Reshaping a nanobody against a helix-turn-helix regulator

The target is a helix-turn-helix transcriptional regulator from Burkholderiaceae, or possibly one domain of it. Its site combines a helix carrying two glutamates and a leucine, the loop just before it, and the end of a later helix. The binder is a 117-residue nanobody. Every structure and binding outcome here comes from computer prediction rather than measurement.

Target sequence: MLLRKAFGLSVSSERKARNLTQAELAELANVHLSALSALERGLRPANMDTMETVSKALGVPLSILFRRAEDLLETNPSR

Starting nanobody: QVQLVESGGGLVQPGGSLRLSCAASRSISDDDYMGWYRQAPGKERESVASHFLGGRTKYADSVKGRFTISRDNAKNTVYLQMNSLKPEDTAVYYCTTVKYGVPDWSWGQGTQVTVSS

Here is the predicted structure of the unmutated complex.
């Protein structure tokens, strides 16, 4: 699993825990829905500003989102 | 950053009702997100009710039809009306707010709700 995929899963998990759709989170963060969708799916590299903005809209420190992503990589080893 | 103070919690029998209040230290815009979350011992904090931009409300499946979020902007207060309470509703309830586009979440200290016979 790639780190960007694991990070996207971490974001998706935290969003769902808050009972938010992608559209609702995108609105809170003032980002395009397509950018949030691509971020959560790990389809391409996200820029640091987008990651920070989504982190703040979730109310979860970026360091915690990356820690969860790294935990996913450990429990889902390989590519 | 706005200060939020929850009140109205307590001990209630199953099937009872409570009304939680959340007083804000400053005016809250109609455009701010407002929400109620809860956390039971040993569990993660979960969303209970949300009041979105434009007045749309959303509820957790476990509370739909029983809980109602509302707001009184003149009093800078958000309410959670809780009817038909169940033991599984036992938790500390937190009020929260955030501005759209400039997300900086504010949380209250929480109020305990205990549903027990």
């Amino acid at each position: 699993m790639l780190l960007r995929k694991a990070f996207g899963l971490s974001v998706s998990s935290e969003r769902k825990a808050r009972n938010l759709t992608q559209a609702e989170l995108a609105e809170l963060a003032n980002v395009h829905l397509s950018a949030l969708s691509a971020l959560e799916r790990g389809l391409r590299p996200a820029n640091m500003d987008t990651m920070e903005t989504v982190s703040k809209a979730l109310g979860v420190p970026l360091s915690i989102l990356f820690r969860r992503a790294e935990d996913l990589l450990e429990t889902n080893p390989s590519r | 950053q706005v200060q939020l103070v929850e009140s109205g919690g307590g001990l209630v029998q199953p099937g009872g009702s409570l009304r939680l209040s959340c007083a804000a230290s400053r005016s809250i815009s109609d455009d701010d997100y407002m929400g109620w979350y809860r956390q039971a011992p040993g569990k993660e904090r979960e969303s209970v009710a949300s009041h979105f931009l434009g007045g749309r409300t959303k509820y957790a499946d476990s509370v739909k039809g029983r809980f109602t979020i509302s707001r009184d902007n003149a009093k800078n207060t958000v309410y959670l009306q809780m009817n038909s309470l169940k033991p599984e509703d036992t938790a500390v309830y937190y009020c929260t707010t955030v501005k759209y586009g400039v997300p900086d979440w504010s949380w209250g200290q929480g109020t305990q709700v205990t549903v027990s016979s």

Residues are numbered sequentially along each chain, not by an antibody scheme. At the start, the nanobody's CDR2 loop faces target N19, L20 and E24. CDR1 touches target L28, CDR3 reaches from E27 and L28 across to K56, A57 and G59, and the framework rests on R18. Each round swaps nanobody residues in the parent sequence, the best design so far, and is judged against it.

Round 1 makes Y59L+Y100F, and predicted binding is far worse than the parent's. In the parent, Y59 in CDR2 only grazes target N19, while Y100 in CDR3 lies against target E27 and L28. Y100's larger role makes its lost hydroxyl a suspect, but the variant has no reliable pose to inspect, and either swap could be responsible.

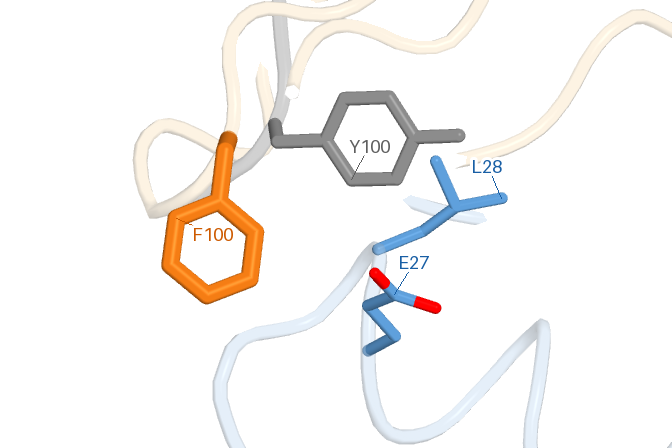
Y100F beside target E27 and L28, with the old side chain gray, the new one orange and the target's residues blue. Here and below, any dashes link polar atoms that lie close in one sampled model; a bond that most other predictions lack is treated as absent in the text.

In round 2, K58E+W105F leaves the nanobody a much weaker predicted binder, again without a dependable pose. The parent's K58, in CDR2, forms a salt bridge with target E24, so a glutamate there would put like charges together. W105, in CDR3, hydrogen-bonds to the backbone of target K56 and A57, which a phenylalanine ring cannot do. Both losses could matter.

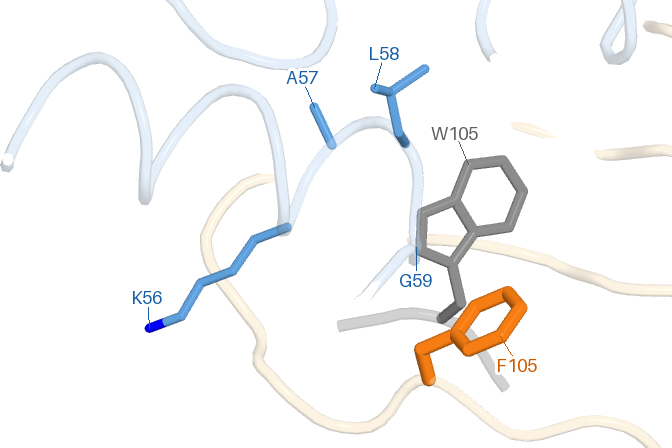
W105F near target K56, A57, L58 and G59, with the variant laid onto the earlier design's pose.

Carrying L53R, the modelled complex in round 3 appears more stable than the parent's. The leucine, in CDR2, hardly reaches target E27, whereas arginine lies against it and forms a salt bridge. A long, positive side chain plausibly suits this acidic face. L53R joins the parent sequence.

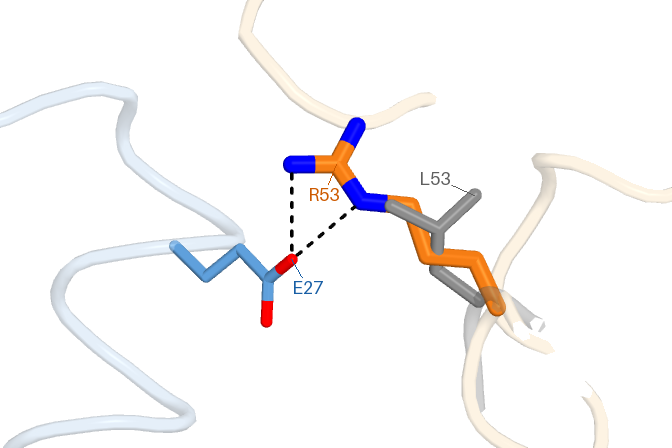
L53R beside target E27.

For R56K+W105L in round 4, the predicted verdict is worsened binding. At nanobody position 56, in CDR2, lysine keeps arginine's salt bridge to target E24. Leucine at 105 still touches target G59 and makes a backbone hydrogen bond with target K56, but loses tryptophan's hold on A57. That makes W105L the likelier cause, though the pair cannot prove it.

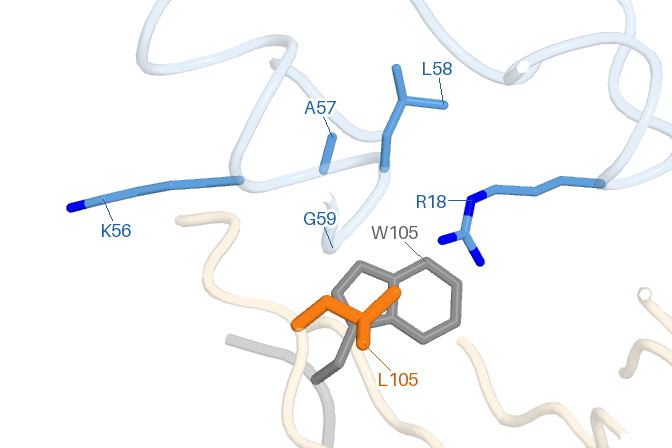
W105L with target R18, K56, A57, L58 and G59.

With D32Y+P103G in place in round 5, the nanobody is expected to bind far better. The contacts do not explain why. Position 32, in CDR1, has no lasting target contact before or after, and glycine at 103, in CDR3, only skims target K56 and A57, where proline rested. Removing a negative charge or freeing the loop might help, but neither swap can claim the credit. Both enter the parent sequence.

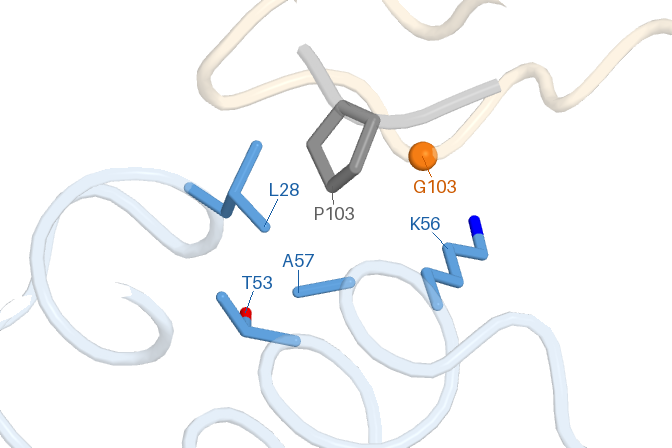
P103G with target L28, T53, K56 and A57.

Round 6 brings Y59R+V102L, and predicted binding is on par with the parent's. Nanobody position 59 only brushes target N19 with either side chain, and position 102, in CDR3, does the same with target K56. Both seem peripheral, and the parent stays as it is.

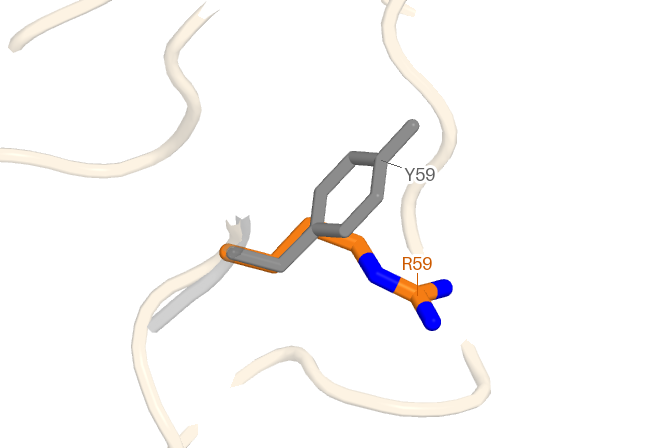
Y59R, with no target residue close enough to be drawn.

R56K alone, in round 7, leaves the nanobody about as good a predicted binder. Lysine retains the salt bridge to target E24, though it packs less against it. Nanobody R53 also loses its contacts with target E27 at no evident cost, so that salt bridge may not be the whole story of round 3. The parent keeps R56.

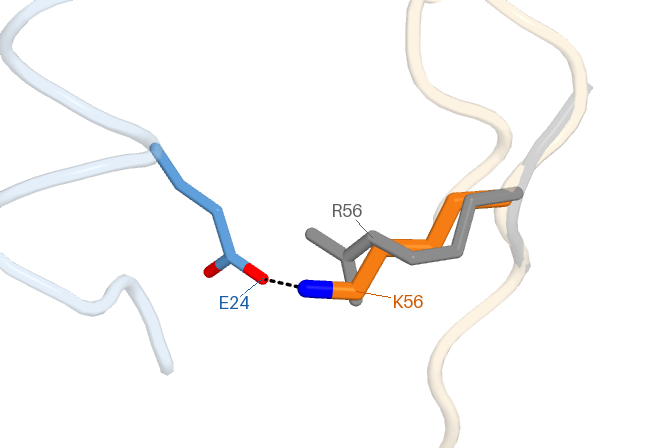
R56K beside target E24.

Carrying R53F+Y100N, the modelled complex in round 8 appears far less stable. Phenylalanine at 53 lies against target E27 and L28 but cannot form a salt bridge. The small asparagine at 100 only grazes target E27, L28 and N30, and nanobody W105 slips off target L58. Charge pairing and aromatic coverage go together, so their costs cannot be separated.

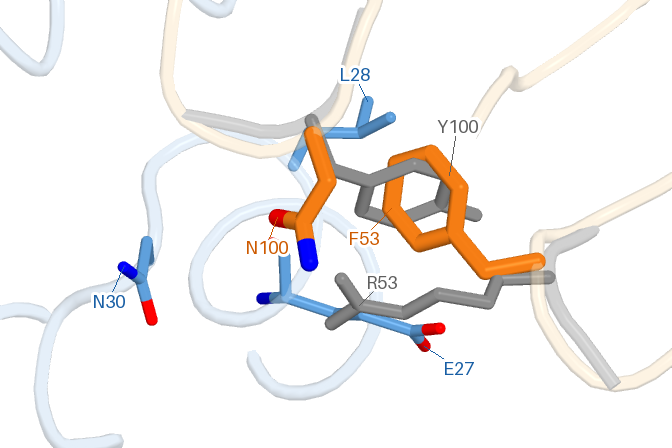
R53F+Y100N with target E27, L28 and N30.

For F52Y+G103F in round 9, the computed verdict is much worsened binding, and no convincing pose emerges. The parent's F52, in CDR2, sits against target L20 and E24, where an added hydroxyl may not fit. At nanobody position 103, a bulky ring could crowd target K56 and A57 or restrict the loop. Both explanations are guesses.

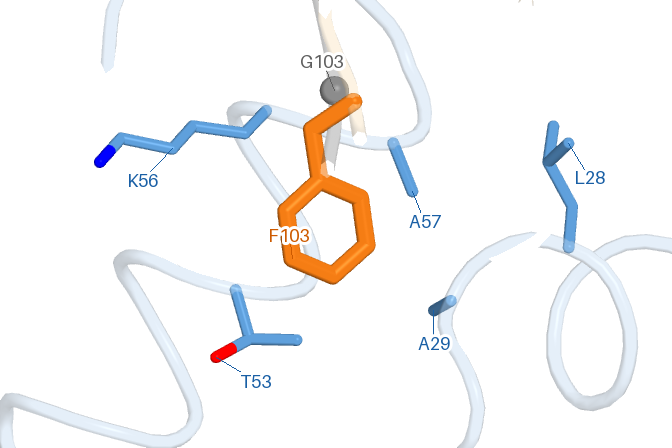
G103F with target L28, A29, T53, K56 and A57.

With K58R+Y100V in round 10, the nanobody is expected to bind far worse. Arginine at 58 preserves lysine's salt bridge to target E24 and hydrogen bond to the N19 backbone, and adds another bond to N19. Nanobody R56 even gains a salt bridge to target E27. Valine at 100, however, touches target L28 without covering E27. The missing ring is a plausible cause, and the extra polar contacts do not rescue the pair.

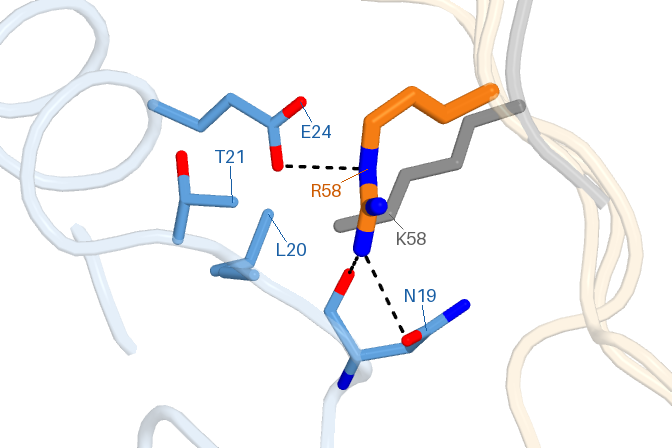
K58R with target N19, L20, T21 and E24.

After K58W in round 11, predicted binding is far worse than the parent's, with no trustworthy pose. This single swap isolates nanobody K58, which lies along target N19 and E24, bonding to the backbone of one and pairing with the charge of the other. Tryptophan is bulky and neutral, so this spot probably needs a slender, positive side chain.

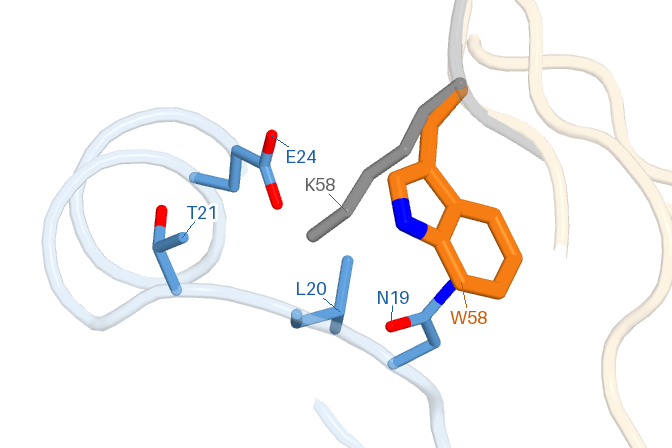
K58W near target N19, L20, T21 and E24, with the variant laid onto the earlier design's pose.

W105L alone, in round 12, leaves the nanobody a weaker predicted binder. Tryptophan covers target A57, L58 and G59 and hydrogen-bonds to the backbone of target K56 and A57. Leucine keeps only the G59 contact. A broad ring with a hydrogen-bond donor seems to suit this helix end, where backbone carbonyls are typically exposed. Together with round 7, this points to W105L as the problem in round 4.

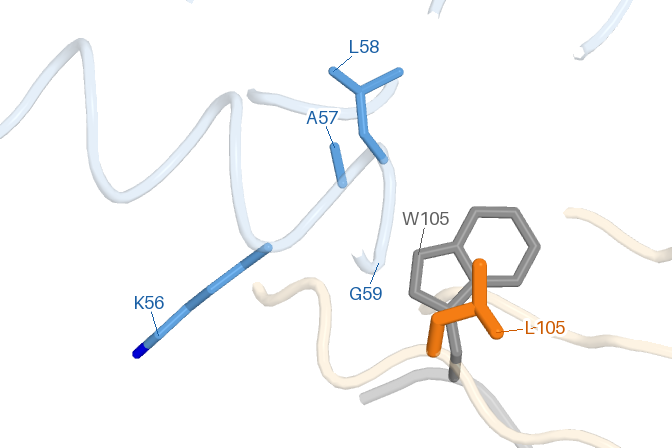
W105L with target K56, A57, L58 and G59.

Carrying G101P, the modelled complex in round 13 appears far less stable. Glycine, in CDR3, makes a backbone-to-backbone hydrogen bond with target L28. Proline has no amide hydrogen to donate and rests on target N30 instead. Nanobody V102 takes over the L28 bond and touches target A29 and T53, suggesting that the loop shifts into a less favorable arrangement.

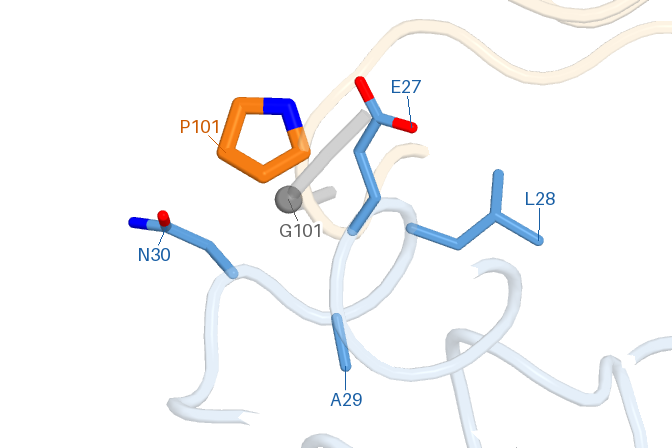
G101P with target E27, L28, A29 and N30.

For Y33D+Y100E in round 14, the predicted verdict is much worsened binding, in a different pose. In the parent, both tyrosines, including Y33 in CDR1, lie against target L28. Now aspartate at 33 hydrogen-bonds to target T21 and touches A23, while glutamate at 100 pairs with target R15 and bonds to the Q22 backbone. Two acids probably make poor partners for a leucine flanked by glutamates.

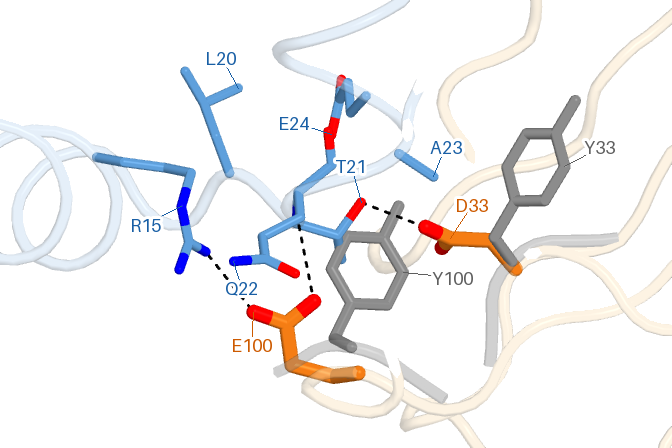
Y33D+Y100E with target R15, T21, Q22 and A23, with the old binder laid onto the new pose.

With R56Y+V102Q in round 15, the nanobody is expected to bind about the same. Tyrosine at 56 replaces the salt bridge to target E24 with a hydrogen bond, and glutamine at 102 remains at the fringe of target K56. Nanobody R53 loses its packing on target E27. Position 56 apparently can do without a charge, at least when it still bonds to E24. Neither swap is kept.

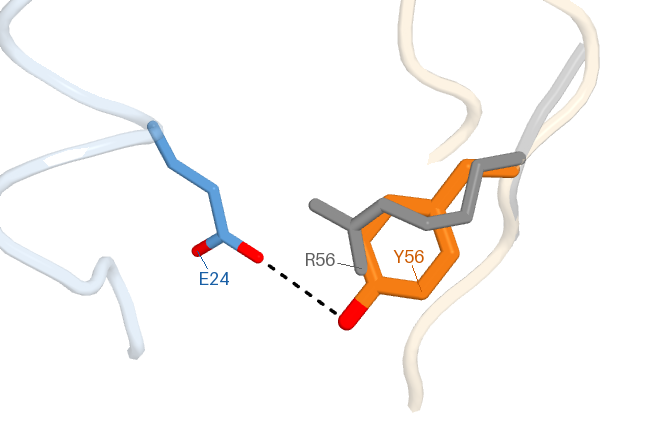
R56Y beside target E24.

After Y33M+Y100W in round 16, predicted binding is far worse than the parent's, and the pose is unresolved. Methionine and tryptophan could in principle both cover target L28, as the tyrosines do. Shape or the tyrosine hydroxyls may therefore matter beyond simple greasiness, although there are no dependable new contacts to check.

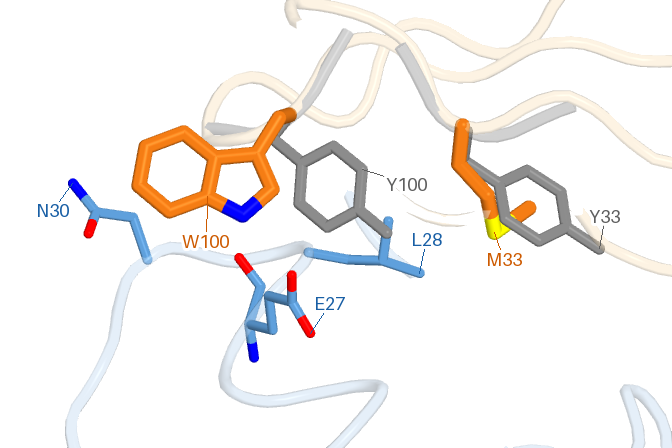
Y33M+Y100W with target E27, L28 and N30.

In round 17, R56L+Y100F leaves the nanobody a much weaker predicted binder. Phenylalanine at 100 still covers target E27 and L28, but leucine at 56 loses touch with target E24. Nanobody F52 moves from target L20 toward E27 and L28, R53 trades its E27 salt bridge for a backbone hydrogen bond, and W105 loses its bond to target A57. Either the missing E24 partner or the missing hydroxyl could drive this rearrangement.

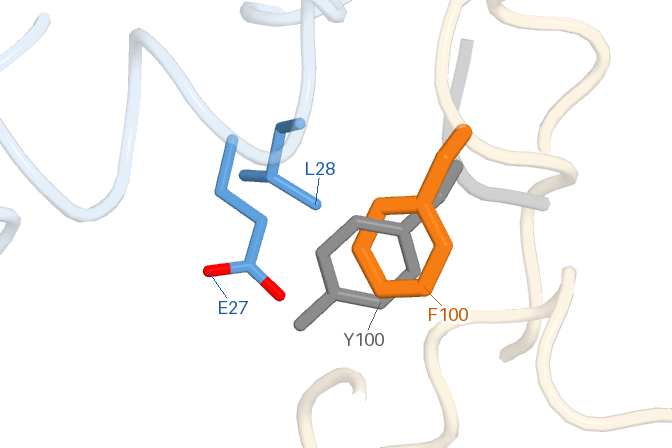
Y100F beside target E27 and L28.

The best design overall is the one from round 5, carrying D32Y+L53R+P103G. It is predicted to bind far better than the starting nanobody, and its interface is modelled with confidence.

Final nanobody: QVQLVESGGGLVQPGGSLRLSCAASRSISDDYYMGWYRQAPGKERESVASHFRGGRTKYADSVKGRFTISRDNAKNTVYLQMNSLKPEDTAVYYCTTVKYGVGDWSWGQGTQVTVSS

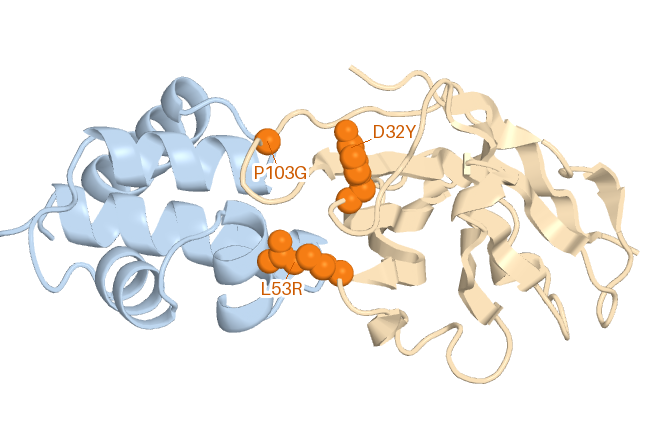
The whole final complex, with the target pale blue, the binder pale orange and the side chains that differ from the start as orange spheres.

For this target, the predictions favor a positive, polar CDR2 facing the two glutamates. That means lysine at nanobody position 58 for target N19 and E24, arginine at 53 near E27, and a side chain at 56 that can bond to E24, whether arginine, lysine or tyrosine. Alongside them, nanobody F52 covers target L20 and framework S47 rests on target R18.

Around target L28, they favor tyrosines at nanobody positions 33 and 100, with glycine at 101 supplying a backbone hydrogen bond. Every variant lacking Y100 fares far worse, though each carries a second swap. The helix end at target K56 to G59 is best served by tryptophan at 105. Nanobody Y32 and G103 are favored as a pair, while positions 59 and 102 show some tolerance.

The clearest things to avoid in the nanobody, by these predictions, are tryptophan at 58, proline at 101 and leucine at 105. Paired swaps also caution against acids facing the target's glutamates, a large ring at 103, and accepting new polar contacts in exchange for the aromatic cover over target E27 and L28.